Nanobody variants against a DUF7742 domain-containing protein from Rhodobacterales

Target sequence: MRPVQLADLEIAARVVAAQPAPARRAMVKLLCDQADMADIYRLGCGLAHPKFGTGTLMSAAMKHPQPVKPATSEPAFLTSLALLCAHLGGITPVDM

Starting nanobody, numbered sequentially rather than by an antibody scheme: QVQLQESGGGLVQPGGSLRLSCAASGRIFGRDISSWFRQAPGKEREFVAVAQWLRGITFYADSVQGRFTVSRDDAKNTVYLQMNSLKPEDTAVYYCAIIRRGSDGSNKLYWGQGTQVTVSS

Predicted starting complex, target first:
């Protein structure tokens, strides 16, 4: 995926927080995979992916339903933000 | 730098199959993005397929989905495009490309020279 900015994390964390707690890790992986797919598509063909966006985490997250009244102080948002950061910080090179 | 050479093009009847090869002068890393493009006479170059091996990610243009398959032989530093159920509209010069992230964070793009595929009844 393209470099993650703070605005990417905020938008993605709101989408993840809208999921039931057991589904949040799966949604984190899904959003990151969709952003990676869109980045690969953009680099490979020169166009935005019609379903997954432009290769940013924000653009992938914006393809999902947005919460009506997201609050950054809520435990669900903070937990979801923590899950996103753990996932992104735990991404390491595997076999090359 | 990586040098790419396509092969396996030729003349084939509709409904036939071809396998294109993209041989690299060095290793193709799992993090690299492998792409196939094609360009028919008088048309813009169009996307065919893309793969990233590390994550097992593949995409195909709608026009080739279910008929074309991208694969690799890691030991031979080669990417393949298996083309089945070929149609006259698949006639084009086929190009492979590798996108690699440099140590400076830039993306480096490497192109092959192309191989002609002709599908005629």
């Amino acid at each position: 995926m393209r470099p993650v900015q703070l605005a990417d994390l905020e938008i993605a964390a709101r989408v993840v927080a809208a999921q039931p707690a057991p589904a949040r890790r799966a949604m984190v992986k899904l959003l990151c995979d969709q952003a990676d797919m869109a980045d690969i598509y953009r680099l490979g063909c020169g166009l935005a992916h019609p379903k997954f966006g432009t290769g940013t985490l924000m653009s992938a997250a914006m393809k999902h339903p947005q919460p009506v009244k997201p609050a950054t102080s809520e435990p669900a948002f903070l937990t979801s933000l923590a899950l996103l950061c753990a996932h992104l910080g735990g991404i390491t090179p595997v076999d090359m | 730098q990586v040098q790419l050479q396509e092969s396996g093009g030729g003349l084939v009847q509709p409904g036939g199959s071809l396998r294109l090869s993209c041989a690299a002068s060095g290793r193709i890393f799992g993090r690299d993005i492998s792409s196939w493009f094609r360009q028919a006479p008088g048309k813009e170059r169009e996307f065919v397929a893309v793969a990233q091996w590390l994550r097992g990610i593949t995409f195909y243009a709608d026009s080739v989905q279910g008929r074309f398959t991208v694969s690799r032989d890691d030991a031979k530093n080669t990417v393949y495009l298996q083309m089945n159920s070929l149609k006259p509209e698949d006639t084009a010069v086929y190009y492979c490309a590798i996108i690699r992230r440099g140590s400076d964070g830039s993306n480096k793009l490497y192109w092959g020279q192309g191989t002609q595929v002709t599908v005629s009844s």

All structures and rankings here were computed, not measured, so every statement about binding is a prediction.

Variant 1. Serine 35 in CDR1 was changed to valine, and leucine 54 in CDR2 to phenylalanine. Neither original residue had lasting contact with the target. The variant ranked lower than the starting design, which remained the baseline for comparison. It could not be placed reliably on the target, so there were no contacts to explain the drop.

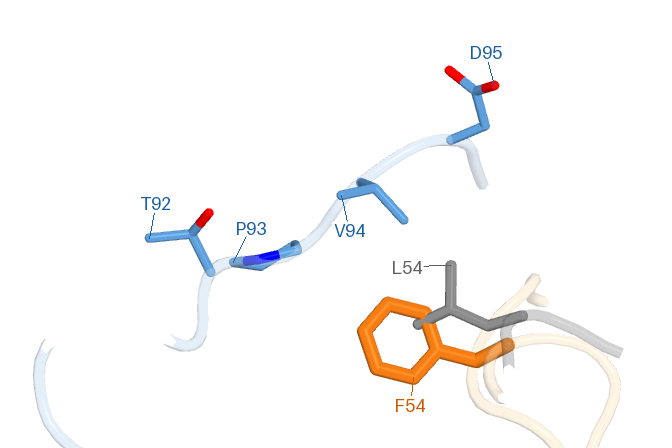
Leucine 54 to phenylalanine, overlaid on the earlier pose near target Thr92 to Asp95, with the old side chain gray, the new one orange and target residues blue. Each close-up shows one of several predicted models, with close polar atoms joined by dashes; the description keeps to bonds found in a majority of the models.

Variant 2. In CDR3, asparagine 107 became glutamate and leucine 109 became arginine. Asn107 had rested against target Leu43, while Leu109 had no regular partner. This pair ranked much higher and became the baseline. Glu107 kept the Leu43 contact and formed a salt bridge with target Arg42, and Arg109 hydrogen-bonded to the Leu43 backbone. The pose shifted, bringing binder Phe47 and Val50 against target Gly44 and drawing binder Phe37 away. The new polar bonds plausibly anchored CDR3 at the end of the target helix.

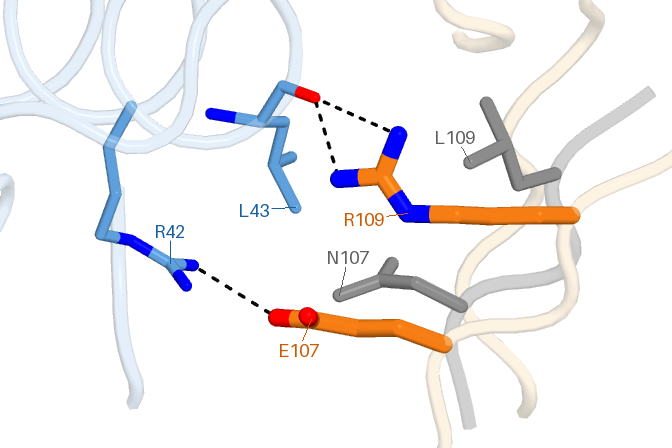
Asparagine 107 to glutamate and leucine 109 to arginine, with target Arg42 and Leu43.

Variant 3. Isoleucine 33 in CDR1, which touched target Ile40 and Leu43, was mutated to valine, and tryptophan 53 in CDR2, which lay outside the interface, to proline. The result ranked higher, and both mutations were carried forward. Val33 retained only Leu43, Pro53 made no contact, and binder Arg55 lost its salt bridge to target Asp33. The contacts did not explain the gain, although proline may have stiffened CDR2 in a useful shape.

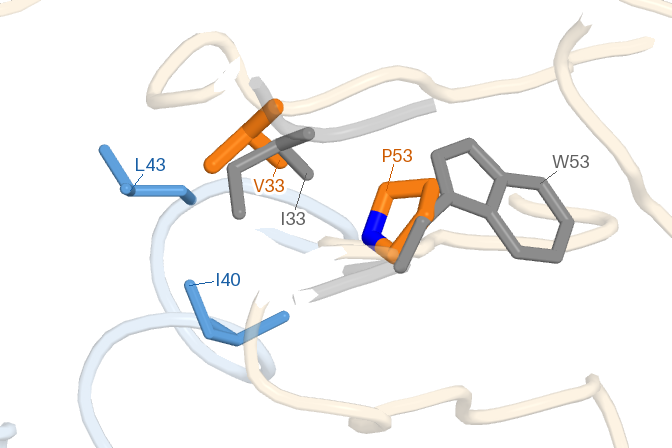
Isoleucine 33 to valine and tryptophan 53 to proline, with target Ile40 and Leu43.

Variant 4. Isoleucine 57 in CDR2 went to valine, and glutamate 107 to tyrosine. Ile57 had lain against target Asp36, Met37 and Ile40; Glu107 had paired with target Arg42 and touched Leu43, close to the like-charged Asp39. The variant ranked far below the baseline. In a shifted pose, Val57 met target Asp33 and Met37, and Tyr107 hydrogen-bonded to Asp39. The bridge to Arg42 was gone, as was one between binder Arg101 and Asp39, and these losses probably contributed.

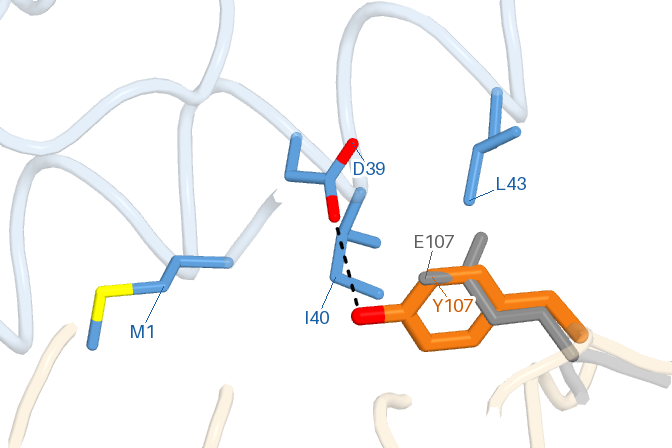
Glutamate 107 to tyrosine, with the old binder overlaid on the new pose, beside target Met1, Asp39, Ile40 and Leu43.

Variant 5. Valine 33, in contact with target Leu43, was changed to glycine, and arginine 55 in CDR2, which grazed target Asp36, to threonine. These mutations ranked much lower and were dropped. No dependable pose emerged. Glycine removes a hydrophobic side chain and can loosen a loop, but its effect could not be separated from that of Thr55.

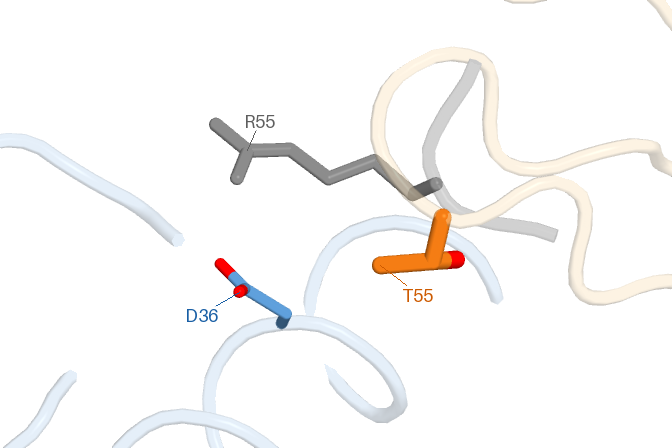
Arginine 55 to threonine, overlaid on the earlier pose beside target Asp36.

Variant 6. Isoleucine 57 became asparagine, and phenylalanine 59, also in CDR2, became tyrosine. Together the original residues had covered target Asp36, Met37, Ile40, Tyr41 and His49. The design ranked far lower. The pose moved, leaving Asn57 only skimming the helix and Tyr59 touching just His49, while binder Phe47 and Val50 left target Gly44. Added polarity probably suited the largely hydrophobic patch around Met37 and Ile40 poorly.

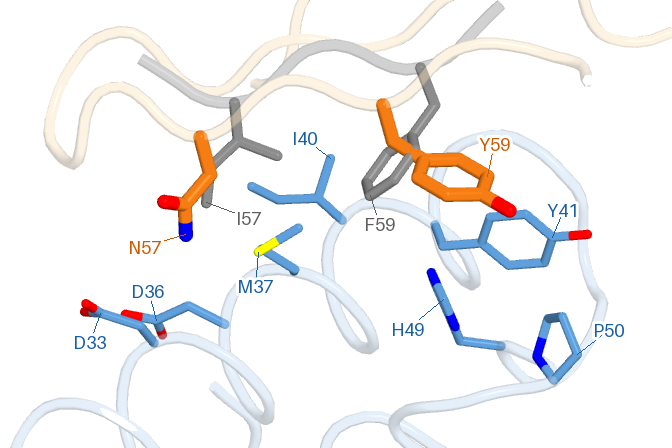
Isoleucine 57 to asparagine and phenylalanine 59 to tyrosine, with target residues including Met37, Ile40, Tyr41 and His49.

Variant 7. Glutamate 107, the partner of target Arg42 and a neighbor of Asp39 and Leu43, was mutated alone to tryptophan. It ranked lower than the baseline. Trp107 still touched Leu43 and donated a hydrogen bond to Asp39, but could not form the salt bridge. Pairing with Arg42 therefore seemed worth more than the new bond and the relief from repulsion by Asp39.

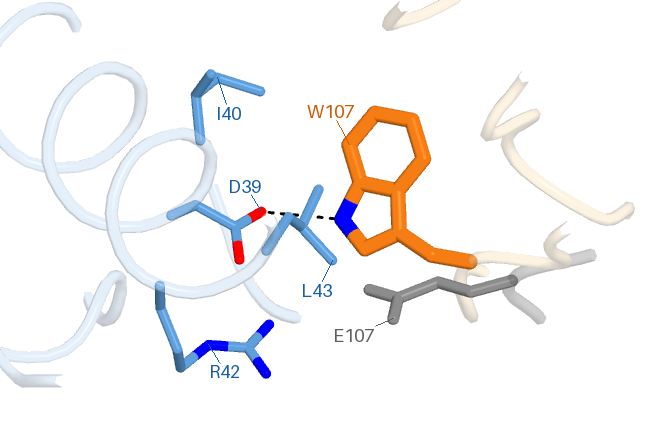
Glutamate 107 to tryptophan, with the old binder overlaid on the new pose, beside target Asp39, Ile40, Arg42 and Leu43.

Variant 8. Phenylalanine 59 went to tyrosine, and arginine 101 in CDR3 to glutamine. Phe59 had touched target Met37, Ile40, Tyr41 and His49. Arg101 had bridged to target Asp39 and hydrogen-bonded to the Met1 backbone, despite sitting near the positive Arg42. The combination ranked much lower. Tyr59 lost Ile40, and Gln101 exchanged its polar bonds for contact with target Leu43. Either loss could have mattered, and a new hydrogen bond from binder Ser35 to the target's Gly44 backbone did not compensate.

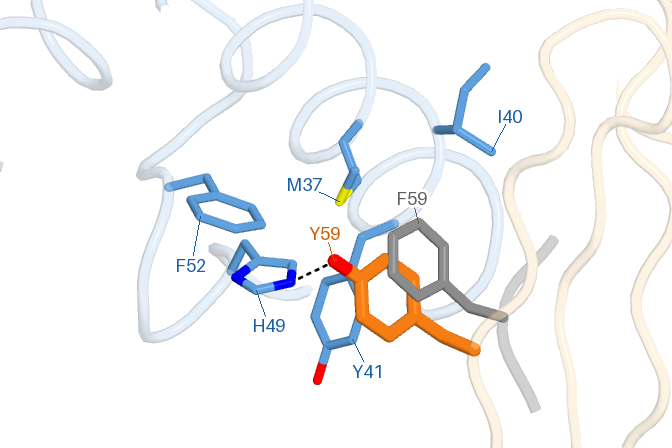
Phenylalanine 59 to tyrosine, with target Met37, Ile40, Tyr41, His49 and Phe52.

Variant 9. Arginine 109, hydrogen-bonded to the backbone of target Leu43, was returned to leucine. The reversion ranked lower. Leu109 found no partner, and binder Phe59 slipped off target Ile40. As a lone mutation, this showed that Arg109 contributed in its own right, likely because backbone carbonyls near the end of a helix are free to accept hydrogen bonds from arginine.

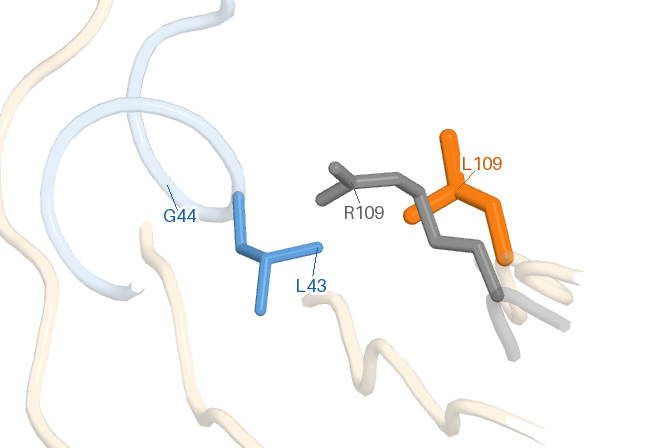
Arginine 109 to leucine, with target Leu43 and Gly44.

Variant 10. Isoleucine 57, lying across target Asp36, Met37 and Ile40, was changed to valine, and arginine 101, bonded to target Met1 and Asp39, to asparagine. The baseline ranked higher than this variant and was kept. Val57 held Met37 and Ile40 but lost Asp36, while Asn101 merely brushed target Leu43. Losing the bonds at 101 seemed the likelier cost, though neither mutation was isolated.

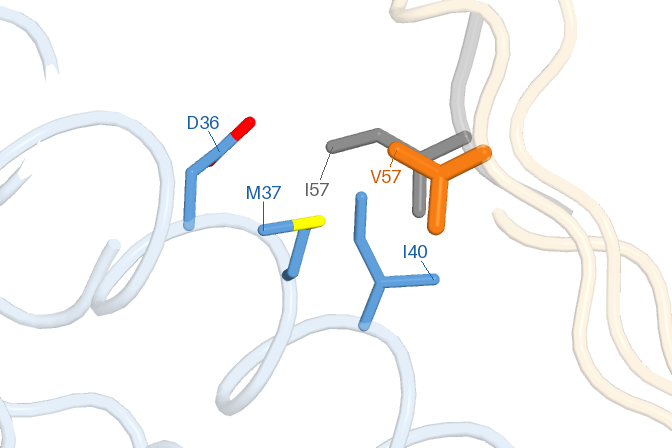
Isoleucine 57 to valine, with target Asp36, Met37 and Ile40.

Variant 11. Serine 35, which was clear of the target, became glycine, and arginine 55, in light contact with target Asp36, became serine. The ranking fell far lower. Gly35 touched nothing, Ser55 grazed target Lys29 and Asp33, and in the altered pose binder Glu107 lost contact with target Leu43. Such small direct changes did not account for the fall; glycine may have weakened the structure supporting CDR1.

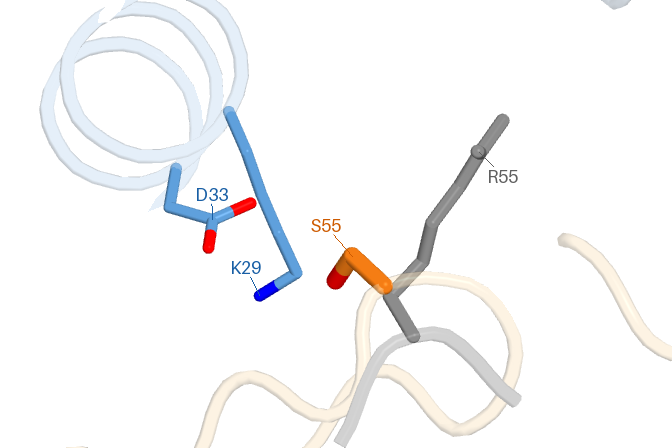
Arginine 55 to serine, with the old binder overlaid on the new pose, beside target Lys29 and Asp33.

Variant 12. Isoleucine 57, against target Asp36, Met37 and Ile40, was mutated to leucine, and glycine 105 in CDR3, just within reach of target Pro3, also to leucine. This design ranked much lower. Leu57 kept the same partners and Leu105 made fuller contact with Pro3, so the contacts offered no explanation. CDR3 may have needed the backbone freedom of glycine, or Leu57 may have fitted less well.

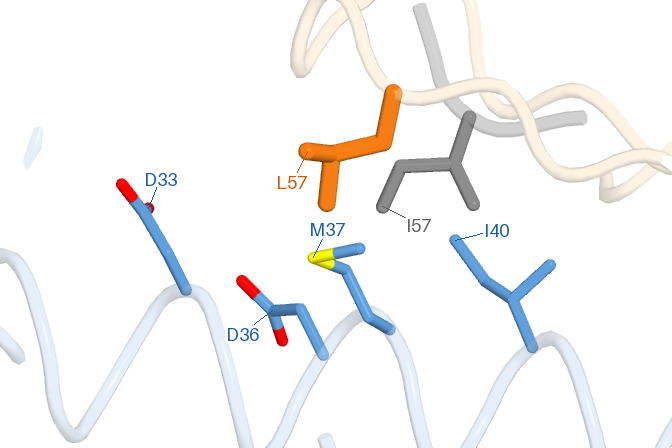
Isoleucine 57 to leucine, with target Asp33, Asp36, Met37 and Ile40.

Variant 13. Valine 33 went to proline, and arginine 109 to glutamate. Both had engaged target Leu43, the arginine through a backbone hydrogen bond. The pair ranked far lower than the baseline. Pro33 touched target Ile40 instead, and Glu109 lost contact altogether. A carboxylate cannot normally donate a hydrogen bond to a carbonyl, which fitted the result of variant 9, and proline may have added strain in CDR1.

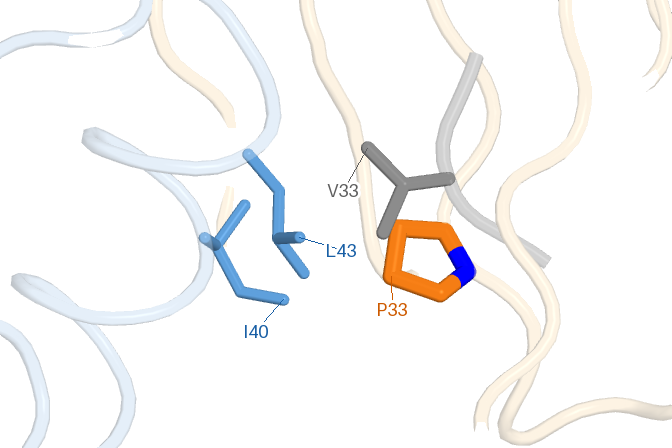
Valine 33 to proline, with target Ile40 and Leu43.

Variant 14. Phenylalanine 59, spanning target Met37, Ile40, Tyr41 and His49, was changed to valine, and glutamate 107, paired with target Arg42, to alanine. A much lower ranking followed. Val59 reached only Tyr41, Ala107 scarcely met target Leu43, and binder Arg101 lost its bond to target Met1. Giving up both the aromatic coverage and the salt bridge probably weakened the predicted binding of CDR2 and CDR3 together.

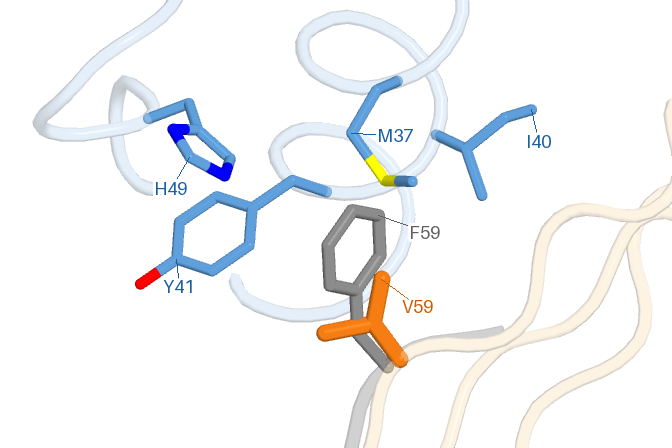
Phenylalanine 59 to valine, with target Met37, Ile40, Tyr41 and His49.

Variant 15. Serine 35, without a target partner, became threonine, and isoleucine 57, on target Asp36, Met37 and Ile40, became tyrosine. The variant ranked about level with the baseline, which stayed in place. Tyr57 kept those contacts, Thr35 edged up to target Gly44, and binder Arg55 regained its bridge to target Asp33. Position 57 apparently had room for a ring covering the same surface, unless the two mutations offset each other.

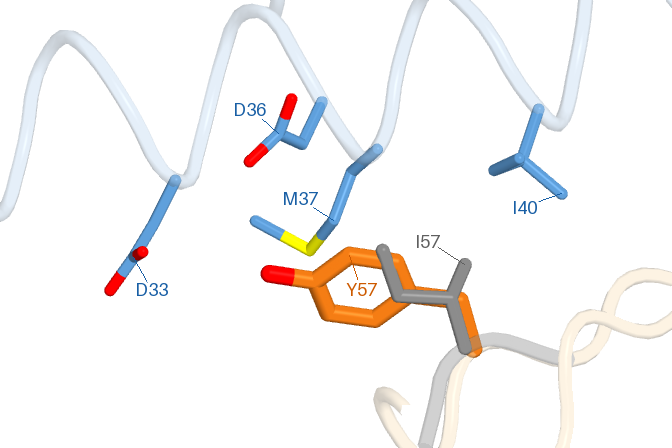
Isoleucine 57 to tyrosine, with target Asp33, Asp36, Met37 and Ile40.

Variant 16. Alanine 51 in CDR2, which did not touch the target, was mutated to leucine, and arginine 101, bonded to target Met1 and Asp39, to threonine. This variant ranked lower. Leu51 stayed out of the interface, Thr101 only skimmed target Leu43, and binder Phe59 lost target Ile40. Like glutamine and asparagine, threonine lacked the charge and reach of arginine, a likely cost, although Leu51 could also have disturbed CDR2.

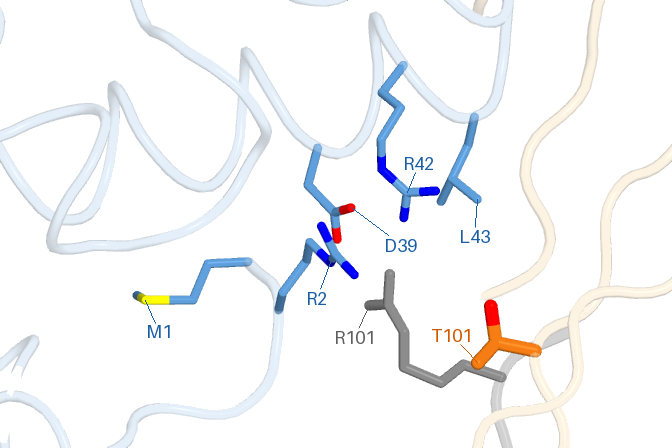
Arginine 101 to threonine, with target Met1, Arg2, Asp39, Arg42 and Leu43.

Variant 17. Serine 35, away from the target, went to proline, and isoleucine 57, covering target Asp36, Met37 and Ile40, to threonine. The design ranked below the baseline. The pose shifted: Pro35 met Ile40, Thr57 hydrogen-bonded to target Lys29 and Asp33, and binder Phe37 replaced Phe47 against target Gly44 and Cys45. The new hydrogen bonds seemingly did not repay the lost hydrophobic contact at 57, though proline may also have distorted the fold.

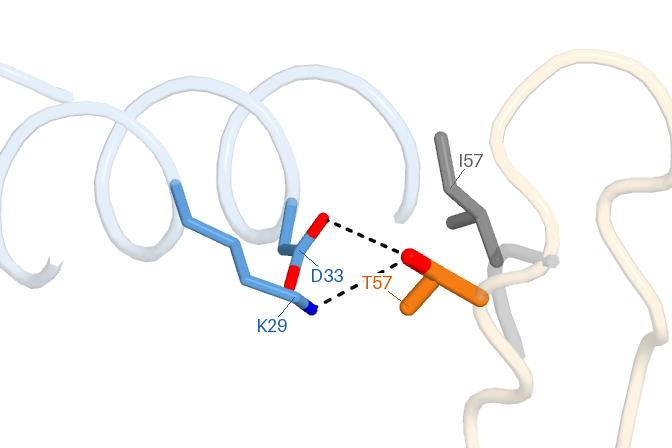
Isoleucine 57 to threonine, with the old binder overlaid on the new pose, beside target Lys29 and Asp33.

Variant 18. Arginine 55, which only grazed target Asp36, was changed alone to leucine. It ranked higher and became the baseline. Leu55 settled against Asp36, suggesting that a compact nonpolar side chain fitted better than a flexible charged one with no salt bridge. Binder Ile99 also gained contact with target Leu43, but it had done so in several lower-ranked variants too.

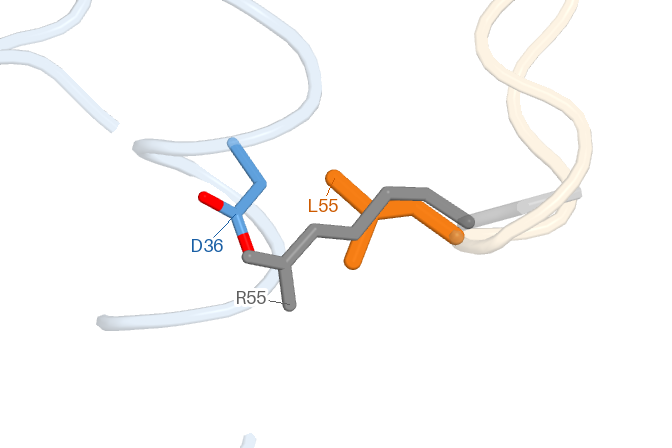
Arginine 55 to leucine, with target Asp36.

Variant 18 was the best design overall, ranking far higher than the start with a confidently predicted interface. It carried isoleucine 33 to valine, tryptophan 53 to proline, arginine 55 to leucine, asparagine 107 to glutamate and leucine 109 to arginine.

Final sequence: QVQLQESGGGLVQPGGSLRLSCAASGRIFGRDVSSWFRQAPGKEREFVAVAQPLLGITFYADSVQGRFTVSRDDAKNTVYLQMNSLKPEDTAVYYCAIIRRGSDGSEKRYWGQGTQVTVSS

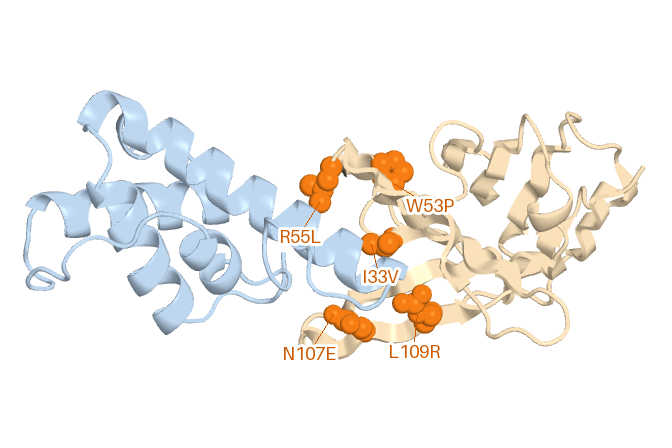
The whole final complex, with the target pale blue, the binder pale orange and side chains that differ from the start as orange spheres.

The predictions favored nonpolar coverage of the target helix from Asp36 to Cys45. Binder Phe59 spanned target Met37, Ile40, Tyr41 and His49, with binder Ile57 beside it on Asp36, Met37 and Ile40; tyrosine at 57 appeared tolerable. Leucine was preferred to arginine at 55. Binder Phe47, Val50, Gln52 and Ile99 completed the contact with target Ile40, Leu43, Gly44 and Cys45, but were never varied.

In CDR3, the predictions favored matched polar partners: glutamate at 107 for target Arg42, arginine at 109 for the target's Leu43 backbone, and arginine at 101 for target Asp39 and the Met1 backbone. Single mutations supported the choices at 107 and 109, whereas the evidence at 101 came only from pairs.

The predictions argued against removing those charges, even where a like charge lay nearby. With the caveat that these mutations came in pairs, they also disfavored small polar residues at 55 or 57, tyrosine or valine at 59, glycine or proline at 33 or 35, and leucine in place of Gly105.